# Designing a minibinder for a DUF3368 protein

The starting design is a helical minibinder of 67 residues, resting its first and third helices against an archaeal DUF3368 domain-containing protein. The structures and binding changes described here are computed, not measured.

Target sequence: MKVVSNSSPLIFLSAVGMLDLLKAEFEEILVPEAVYDEVTSNELKGSNEVKHADWIKALPIKNIDVISFLPILDRGEESAIVLSIEQNADLILLDDLAGRRAAMMQGLNVMGTLGFLKVMHRKGRIKNFKEVLDSLQKHGFWMNADLYSRMLED

Starting binder: RFYRFFSSIQRELRRFLYEIAKRENLSYETQKEKAKEKIRELAKKEGLSEDEIEEMIFYLMAIFFGV

Helix 1 lies along the target's Met1, Glu25, Asp90 and Asn109. Helix 3 runs from the target's Arg122 and Lys123 across a hydrophobic patch that includes Phe26, Met111 and Val119. Each variant mutates the binder and is compared with the reference, the best design so far.

## Helix 3 and the C-terminal tip

Can we put aspartate in place of Phe58 and valine in place of Ala62 without losing predicted binding?

Result: Yes, binding should improve, and this becomes the reference. Phe58 lay against the target's Val119, Arg122 and Lys123, whereas Asp58 forms a salt bridge with Arg122. Val62 settles against the target's Met111, Gly115 and Val119, which alanine only grazed. Either mutation could explain the gain, which comes despite helix 1 losing hydrogen bonds.

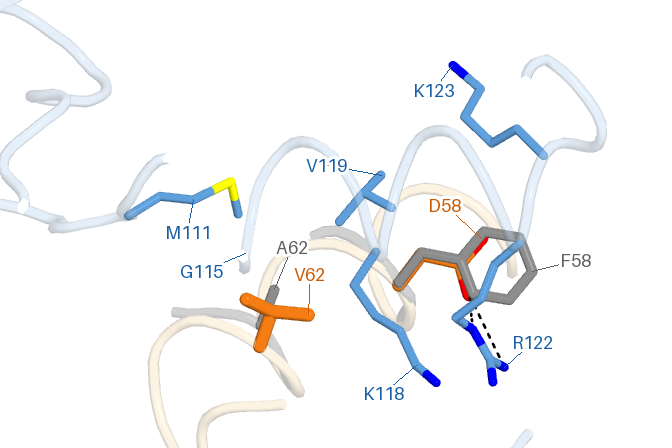
Asp58 and Val62 near the target's Met111, Val119 and Arg122, with old side chains gray, new ones orange and target residues blue. The close-ups each come from a single predicted structure, whose polar contacts are dashed; a bond that most other predictions lack is treated as absent in the text.

Is lysine in place of Glu55, with glutamate in place of Asp58, good or bad for binding?

Result: Very bad, by prediction, with no reliable placement on the target. The original residues formed salt bridges with the target's Lys123 and Arg122. Lysine may repel that positive pair, though the longer acid could also contribute.

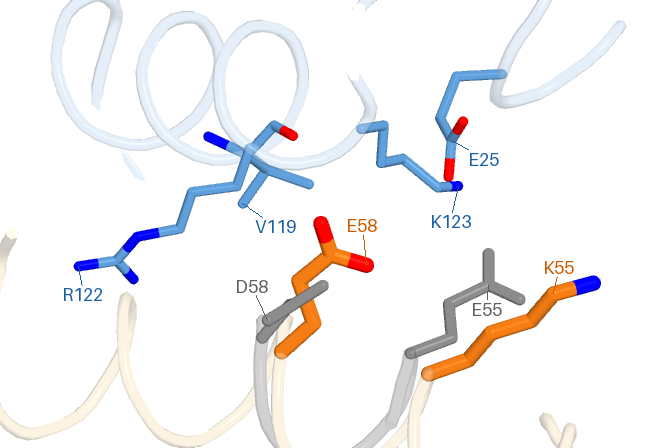
Lys55 and Glu58 with the target's Glu25, Arg122 and Lys123.

Is the variant with alanine in place of Glu55 and leucine in place of Ile63 a stronger binder?

Result: No, it is predicted to be much weaker, and its position is uncertain. Alanine cannot pair with the target's Lys123, and leucine reshapes a side chain that touched the target's Asn109. The two effects cannot be separated.

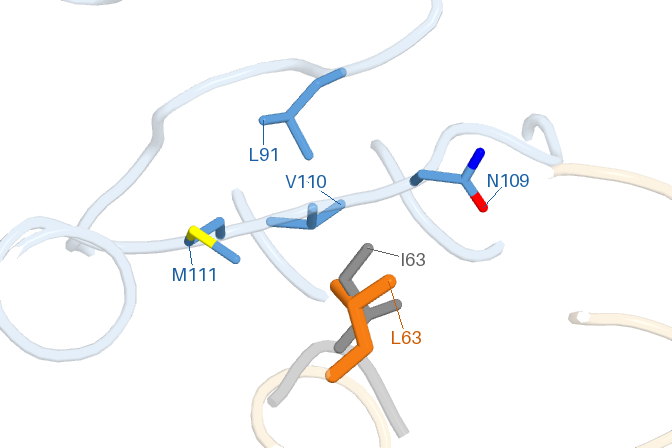
Leucine in place of Ile63, near the target's Leu91, Asn109 and Met111.

Is proline in place of Val67 better, worse or a tie?

Result: Better in the model, and proline is kept. Valine touched the target's Lys118 and Met151, and its backbone hydrogen-bonded to Arg150. Proline meets the target's Leu114 and Met151, with a backbone hydrogen bond to Arg100. Its rigid, nonpolar ring may steady the tip against this hydrophobic surface.

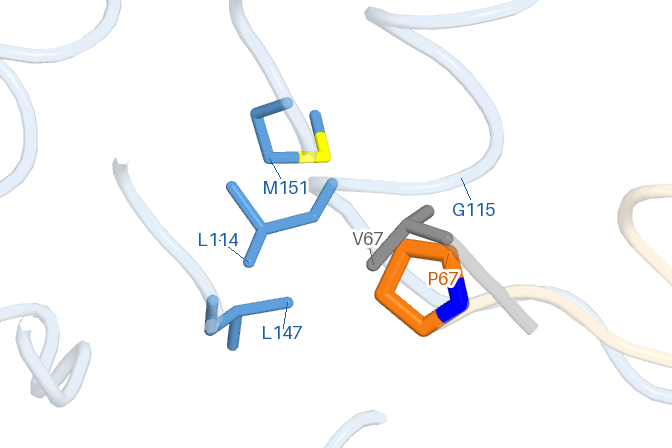
Proline in place of Val67, near the target's Leu114 and Met151, with the old binder overlaid on the new pose.

Does phenylalanine in place of Ile63 damage binding?

Result: It does; predicted binding suffers. The ring keeps isoleucine's contacts with the target's Leu91 and Asn109 and adds Val110 and Met111. However, the binder's Gln10 and Tyr59 each lose a contact, suggesting that the extra bulk disturbs its neighbours.

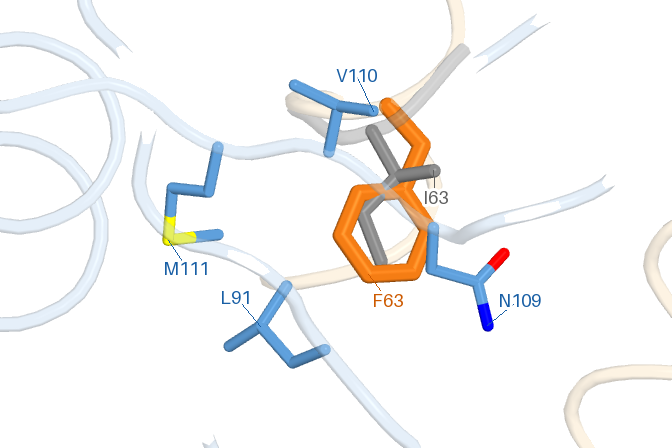
Phe63 beside the target's Leu91, Asn109, Val110 and Met111.

What consequence does glutamate in place of Tyr59 have?

Result: Predicted binding becomes far weaker, with no dependable arrangement. Tyrosine covered the target's Phe26, Met111 and Val119 and hydrogen-bonded to Glu25. Glutamate would bring a charge onto this oily patch, next to another acid.

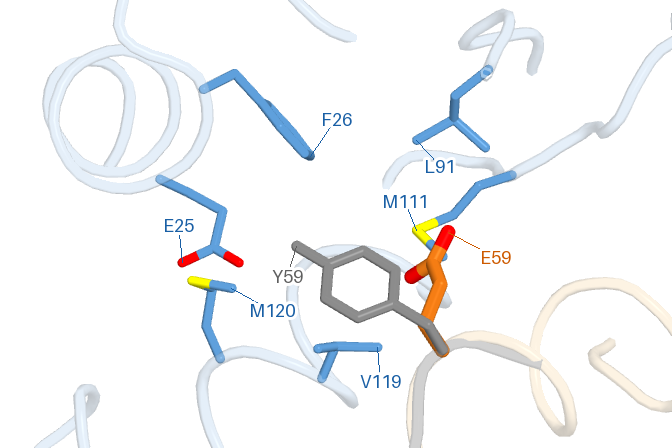
Glu59, overlaid on the earlier pose, near the target's Glu25, Phe26 and Met111.

## Around the target's Met1 and hydrophobic patch

Can we use lysine in place of Tyr3 without worrying about binding?

Result: Yes, binding is expected to improve, so lysine stays. It keeps the contact with the target's Met1 but loses tyrosine's hydrogen bond to the Glu25 backbone. The contacts do not explain the gain, although a positive charge may suit the target's nearby Glu25 and Glu27.

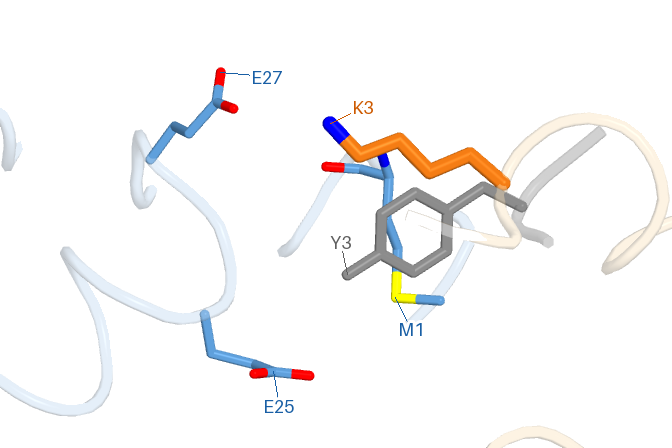
Lysine in place of Tyr3, near the target's Met1, Glu25 and Glu27.

Is methionine in place of Tyr59 good or bad?

Result: Bad for predicted binding. Methionine retains the target's Phe26 but gives up Met111, Val119 and the hydrogen bond to Glu25. In this setting, it seems to cover too little of the patch.

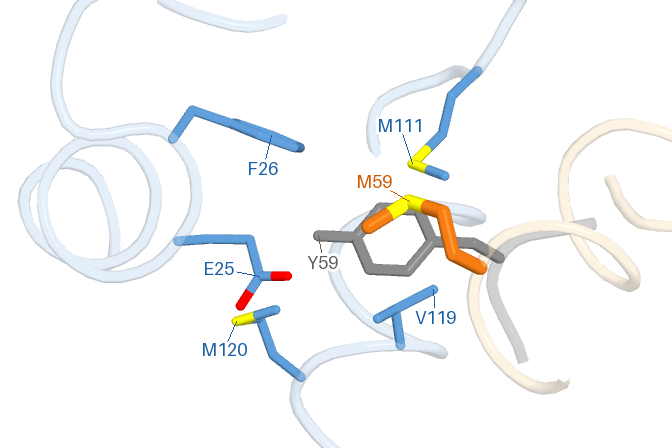
Met59 with the target's Glu25, Phe26, Met111 and Val119.

Does arginine in place of Phe6 make a stronger binder?

Result: No, the model finds it far weaker and cannot place it with confidence. Phenylalanine rested against the target's Met1 and Asp90. Arginine might seem a natural partner for that aspartate, but the nonpolar ring apparently matters more.

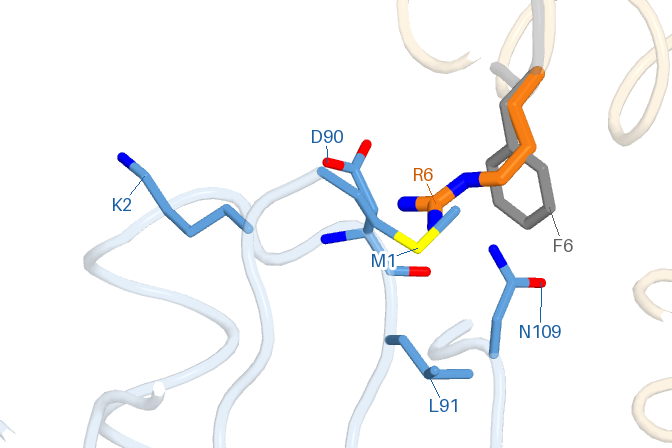
Arg6, overlaid on the earlier pose, near the target's Met1, Asp90 and Leu91.

How would you tag serine in place of Val62: better, worse or tie?

Result: Worse, as computed. Serine scarcely reaches the target's Met111, Gly115 and Val119, where valine sat snugly. Being smaller and polar, it probably leaves this hollow underfilled.

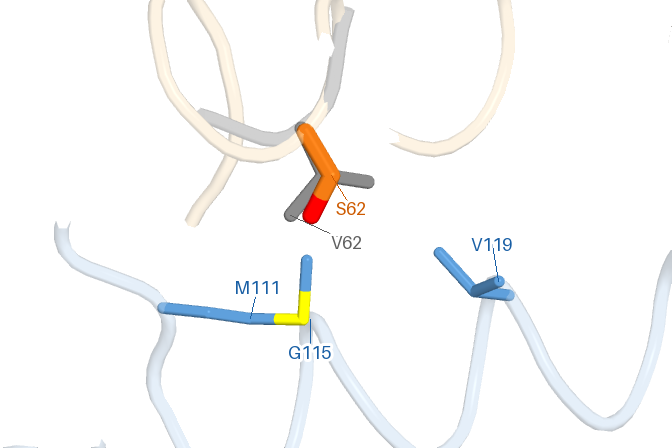
Ser62 facing the target's Met111, Gly115 and Val119.

## The N-terminus and the middle of helix 3

Does lysine in place of Arg1 harm binding?

Result: It doesn't; predicted binding is about the same, and the reference stands. Neither residue makes lasting contact with the target, and the charge is preserved.

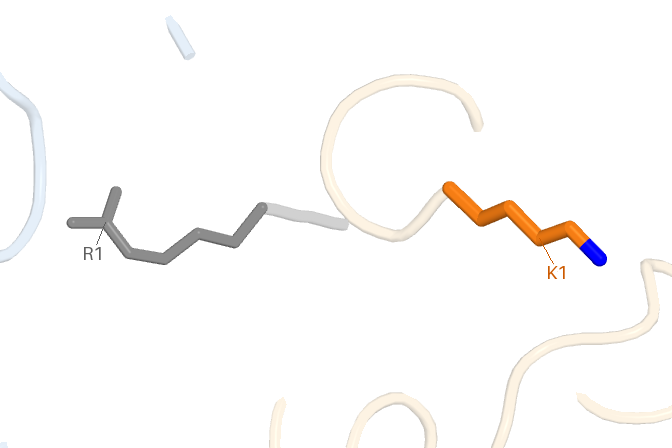
Lysine in place of Arg1, with the old binder overlaid on the new pose and no target residue close enough to draw.

What follows from glutamine in place of Tyr59?

Result: Modelled binding becomes much weaker, and the complex is uncertain. Glutamine could in principle replace the hydrogen bond to the target's Glu25, but it offers little to Phe26, Met111 and Val119. As it is neutral, charge alone is unlikely to explain the earlier glutamate result.

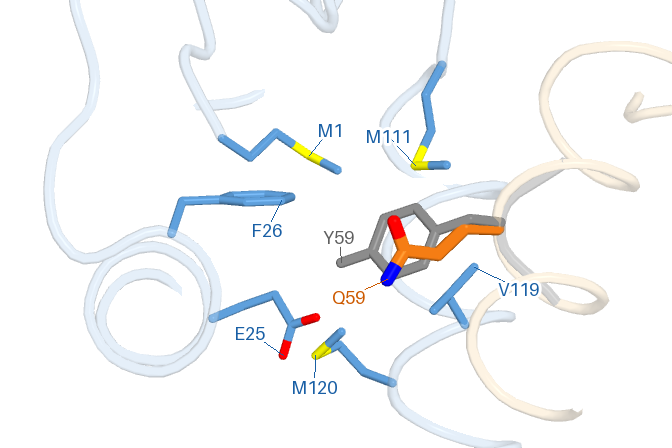
Gln59, overlaid on the earlier pose, near the target's Glu25, Phe26 and Val119.

Can we choose phenylalanine in place of Val62 without risking binding?

Result: No, binding likely drops sharply, and no trustworthy placement emerges. The hollow over the target's Gly115, flanked by Met111 and Val119, appears to accommodate valine but not an aromatic ring.

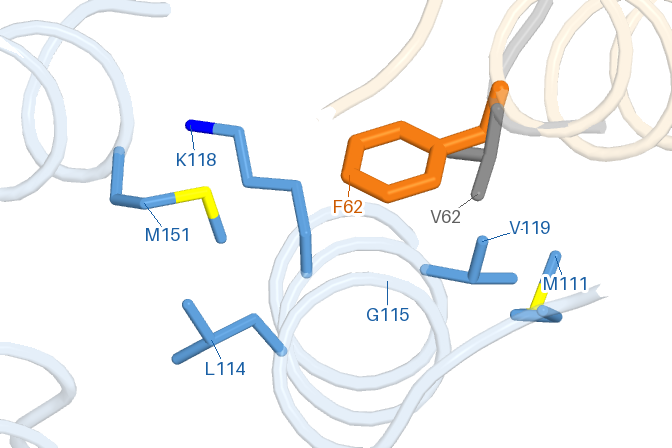
Phe62 with the target's Met111, Gly115 and Val119.

## The target's Asn109 and the wider binder surface

Is serine in place of Arg1, with alanine in place of Gln10, good or bad?

Result: Good, according to the prediction, and both are carried forward. Position 1 still makes no steady contact, while Ala10 gives up glutamine's hydrogen bond to the target's Asn109 and only brushes it. Meanwhile, the binder's Lys3 gains a hydrogen bond to the target's Glu25 backbone, Ile63 reaches the target's Met111, and Pro67 leaves the target's Gly115. The binder may be settling differently, but neither mutation can be credited alone.

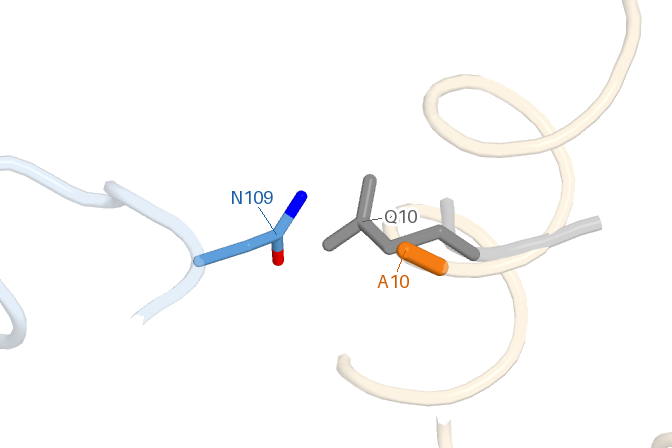
Alanine in place of Gln10, beside the target's Asn109.

Is binding stronger with serine in place of Arg14 and glutamate in place of both Asp58 and Tyr59?

Result: No, it is predicted to be far weaker, with no convincing arrangement. Arg14 hydrogen-bonded to the target's Asn109, Asp58 paired with its Arg122, and Tyr59 covered its hydrophobic patch. Glu59 was very costly alone, so we learn little about the other mutations.

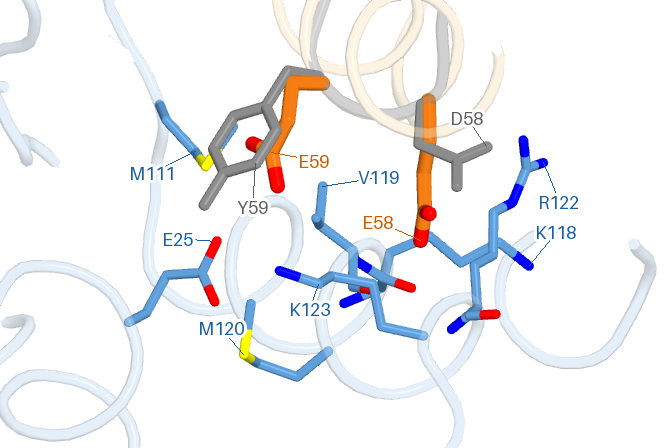
Glu58 and Glu59, overlaid on the earlier pose, near the target's Glu25, Val119 and Arg122.

Does glutamate in place of Lys44 come out better, worse or tied?

Result: A predicted tie, leaving the reference unchanged. This helix 2 position has no steady target contact before or after, which probably explains why reversing its charge matters so little.

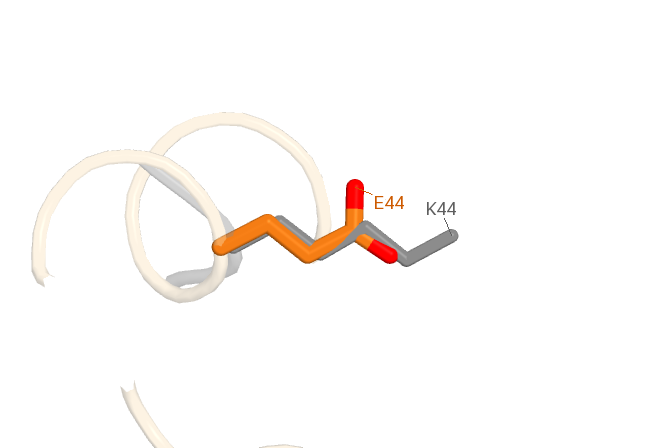
Glutamate in place of Lys44, with no target residue close enough to draw.

Does phenylalanine in place of Ile63 damage binding in the present reference?

Result: It does; modelled binding suffers greatly. The ring touches the target's Asn109 and Val110 but loses isoleucine's contacts with Leu91 and Met111. The binder's Val62 also leaves the target's Met111, and Phe6 leaves the target's Asp90, again suggesting crowding.

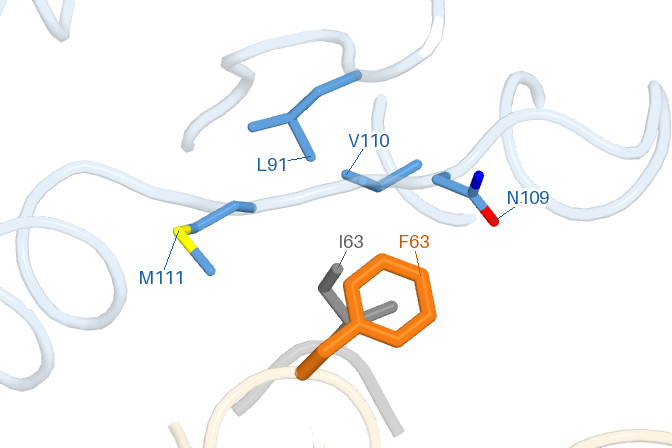
Phe63 among the target's Leu91, Asn109, Val110 and Met111.

What happens with tyrosine in place of Phe2, methionine in place of Tyr59 and valine in place of Ile63?

Result: Predicted binding becomes stronger, and all three are kept. Phe2 had no steady contact, but Tyr2 hydrogen-bonds to the target's Glu25, as Tyr59 formerly did. Met59 now covers the target's Phe26, Met111 and Val119, while Val63 keeps only Asn109. Methionine was unfavorable on its own earlier, so its value seems to depend on the surrounding residues.

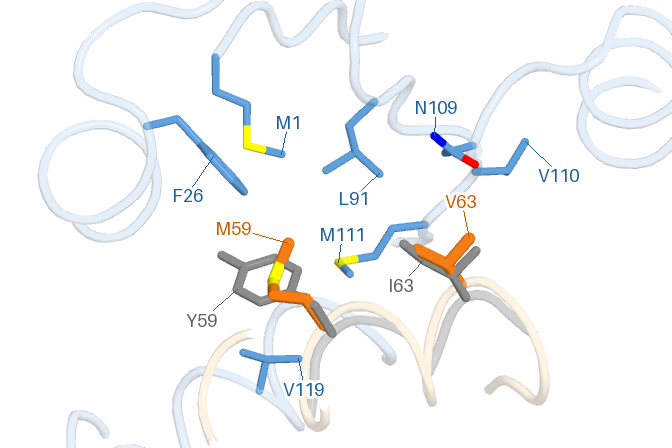
Met59 and Val63 near the target's Phe26, Asn109, Met111 and Val119.

## What the target wants

This last variant is the best overall, with a confidently modelled interface and far better predicted binding than the start.

Final binder: SYKRFFSSIARELRRFLYEIAKRENLSYETQKEKAKEKIRELAKKEGLSEDEIEEMIDMLMVVFFGP

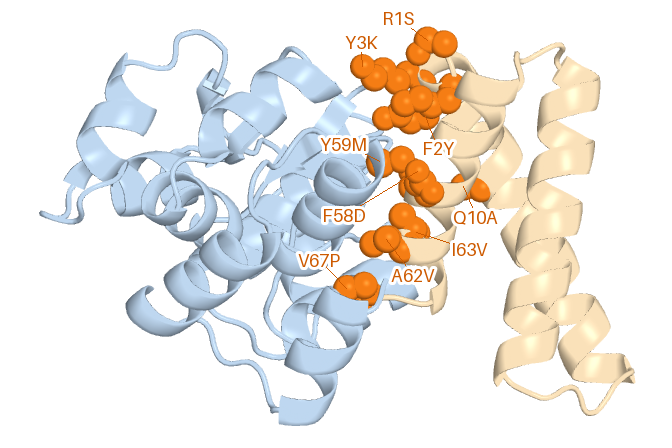
The final complex, with the target pale blue, the binder pale orange and side chains that differ from the start as orange spheres.

The predictions favor a closely fitted hydrophobic center. Binder position 59 wants a sizeable side chain with a nonpolar surface over the target's Phe26, Met111 and Val119: tyrosine, or methionine in the company of Tyr2 and Val63. Position 62 suits valine, and position 63 isoleucine or, in that same combination, valine. Phe6 against the target's Met1 and Pro67 against its Leu114 and Met151 extend the interface.

Around this center, the favored designs pair Glu55 and Asp58 with the target's Lys123 and Arg122, though neither acid was changed alone. They also place Tyr2 and Lys3 by the target's Glu25, with Ser7 and Arg14 hydrogen-bonding to its Asp90 and Asn109. Positions 1 and 44 tolerate the substitutions tried.

The predictions argue against glutamate or glutamine at 59, arginine at 6, serine at 62, and phenylalanine at 62 or 63.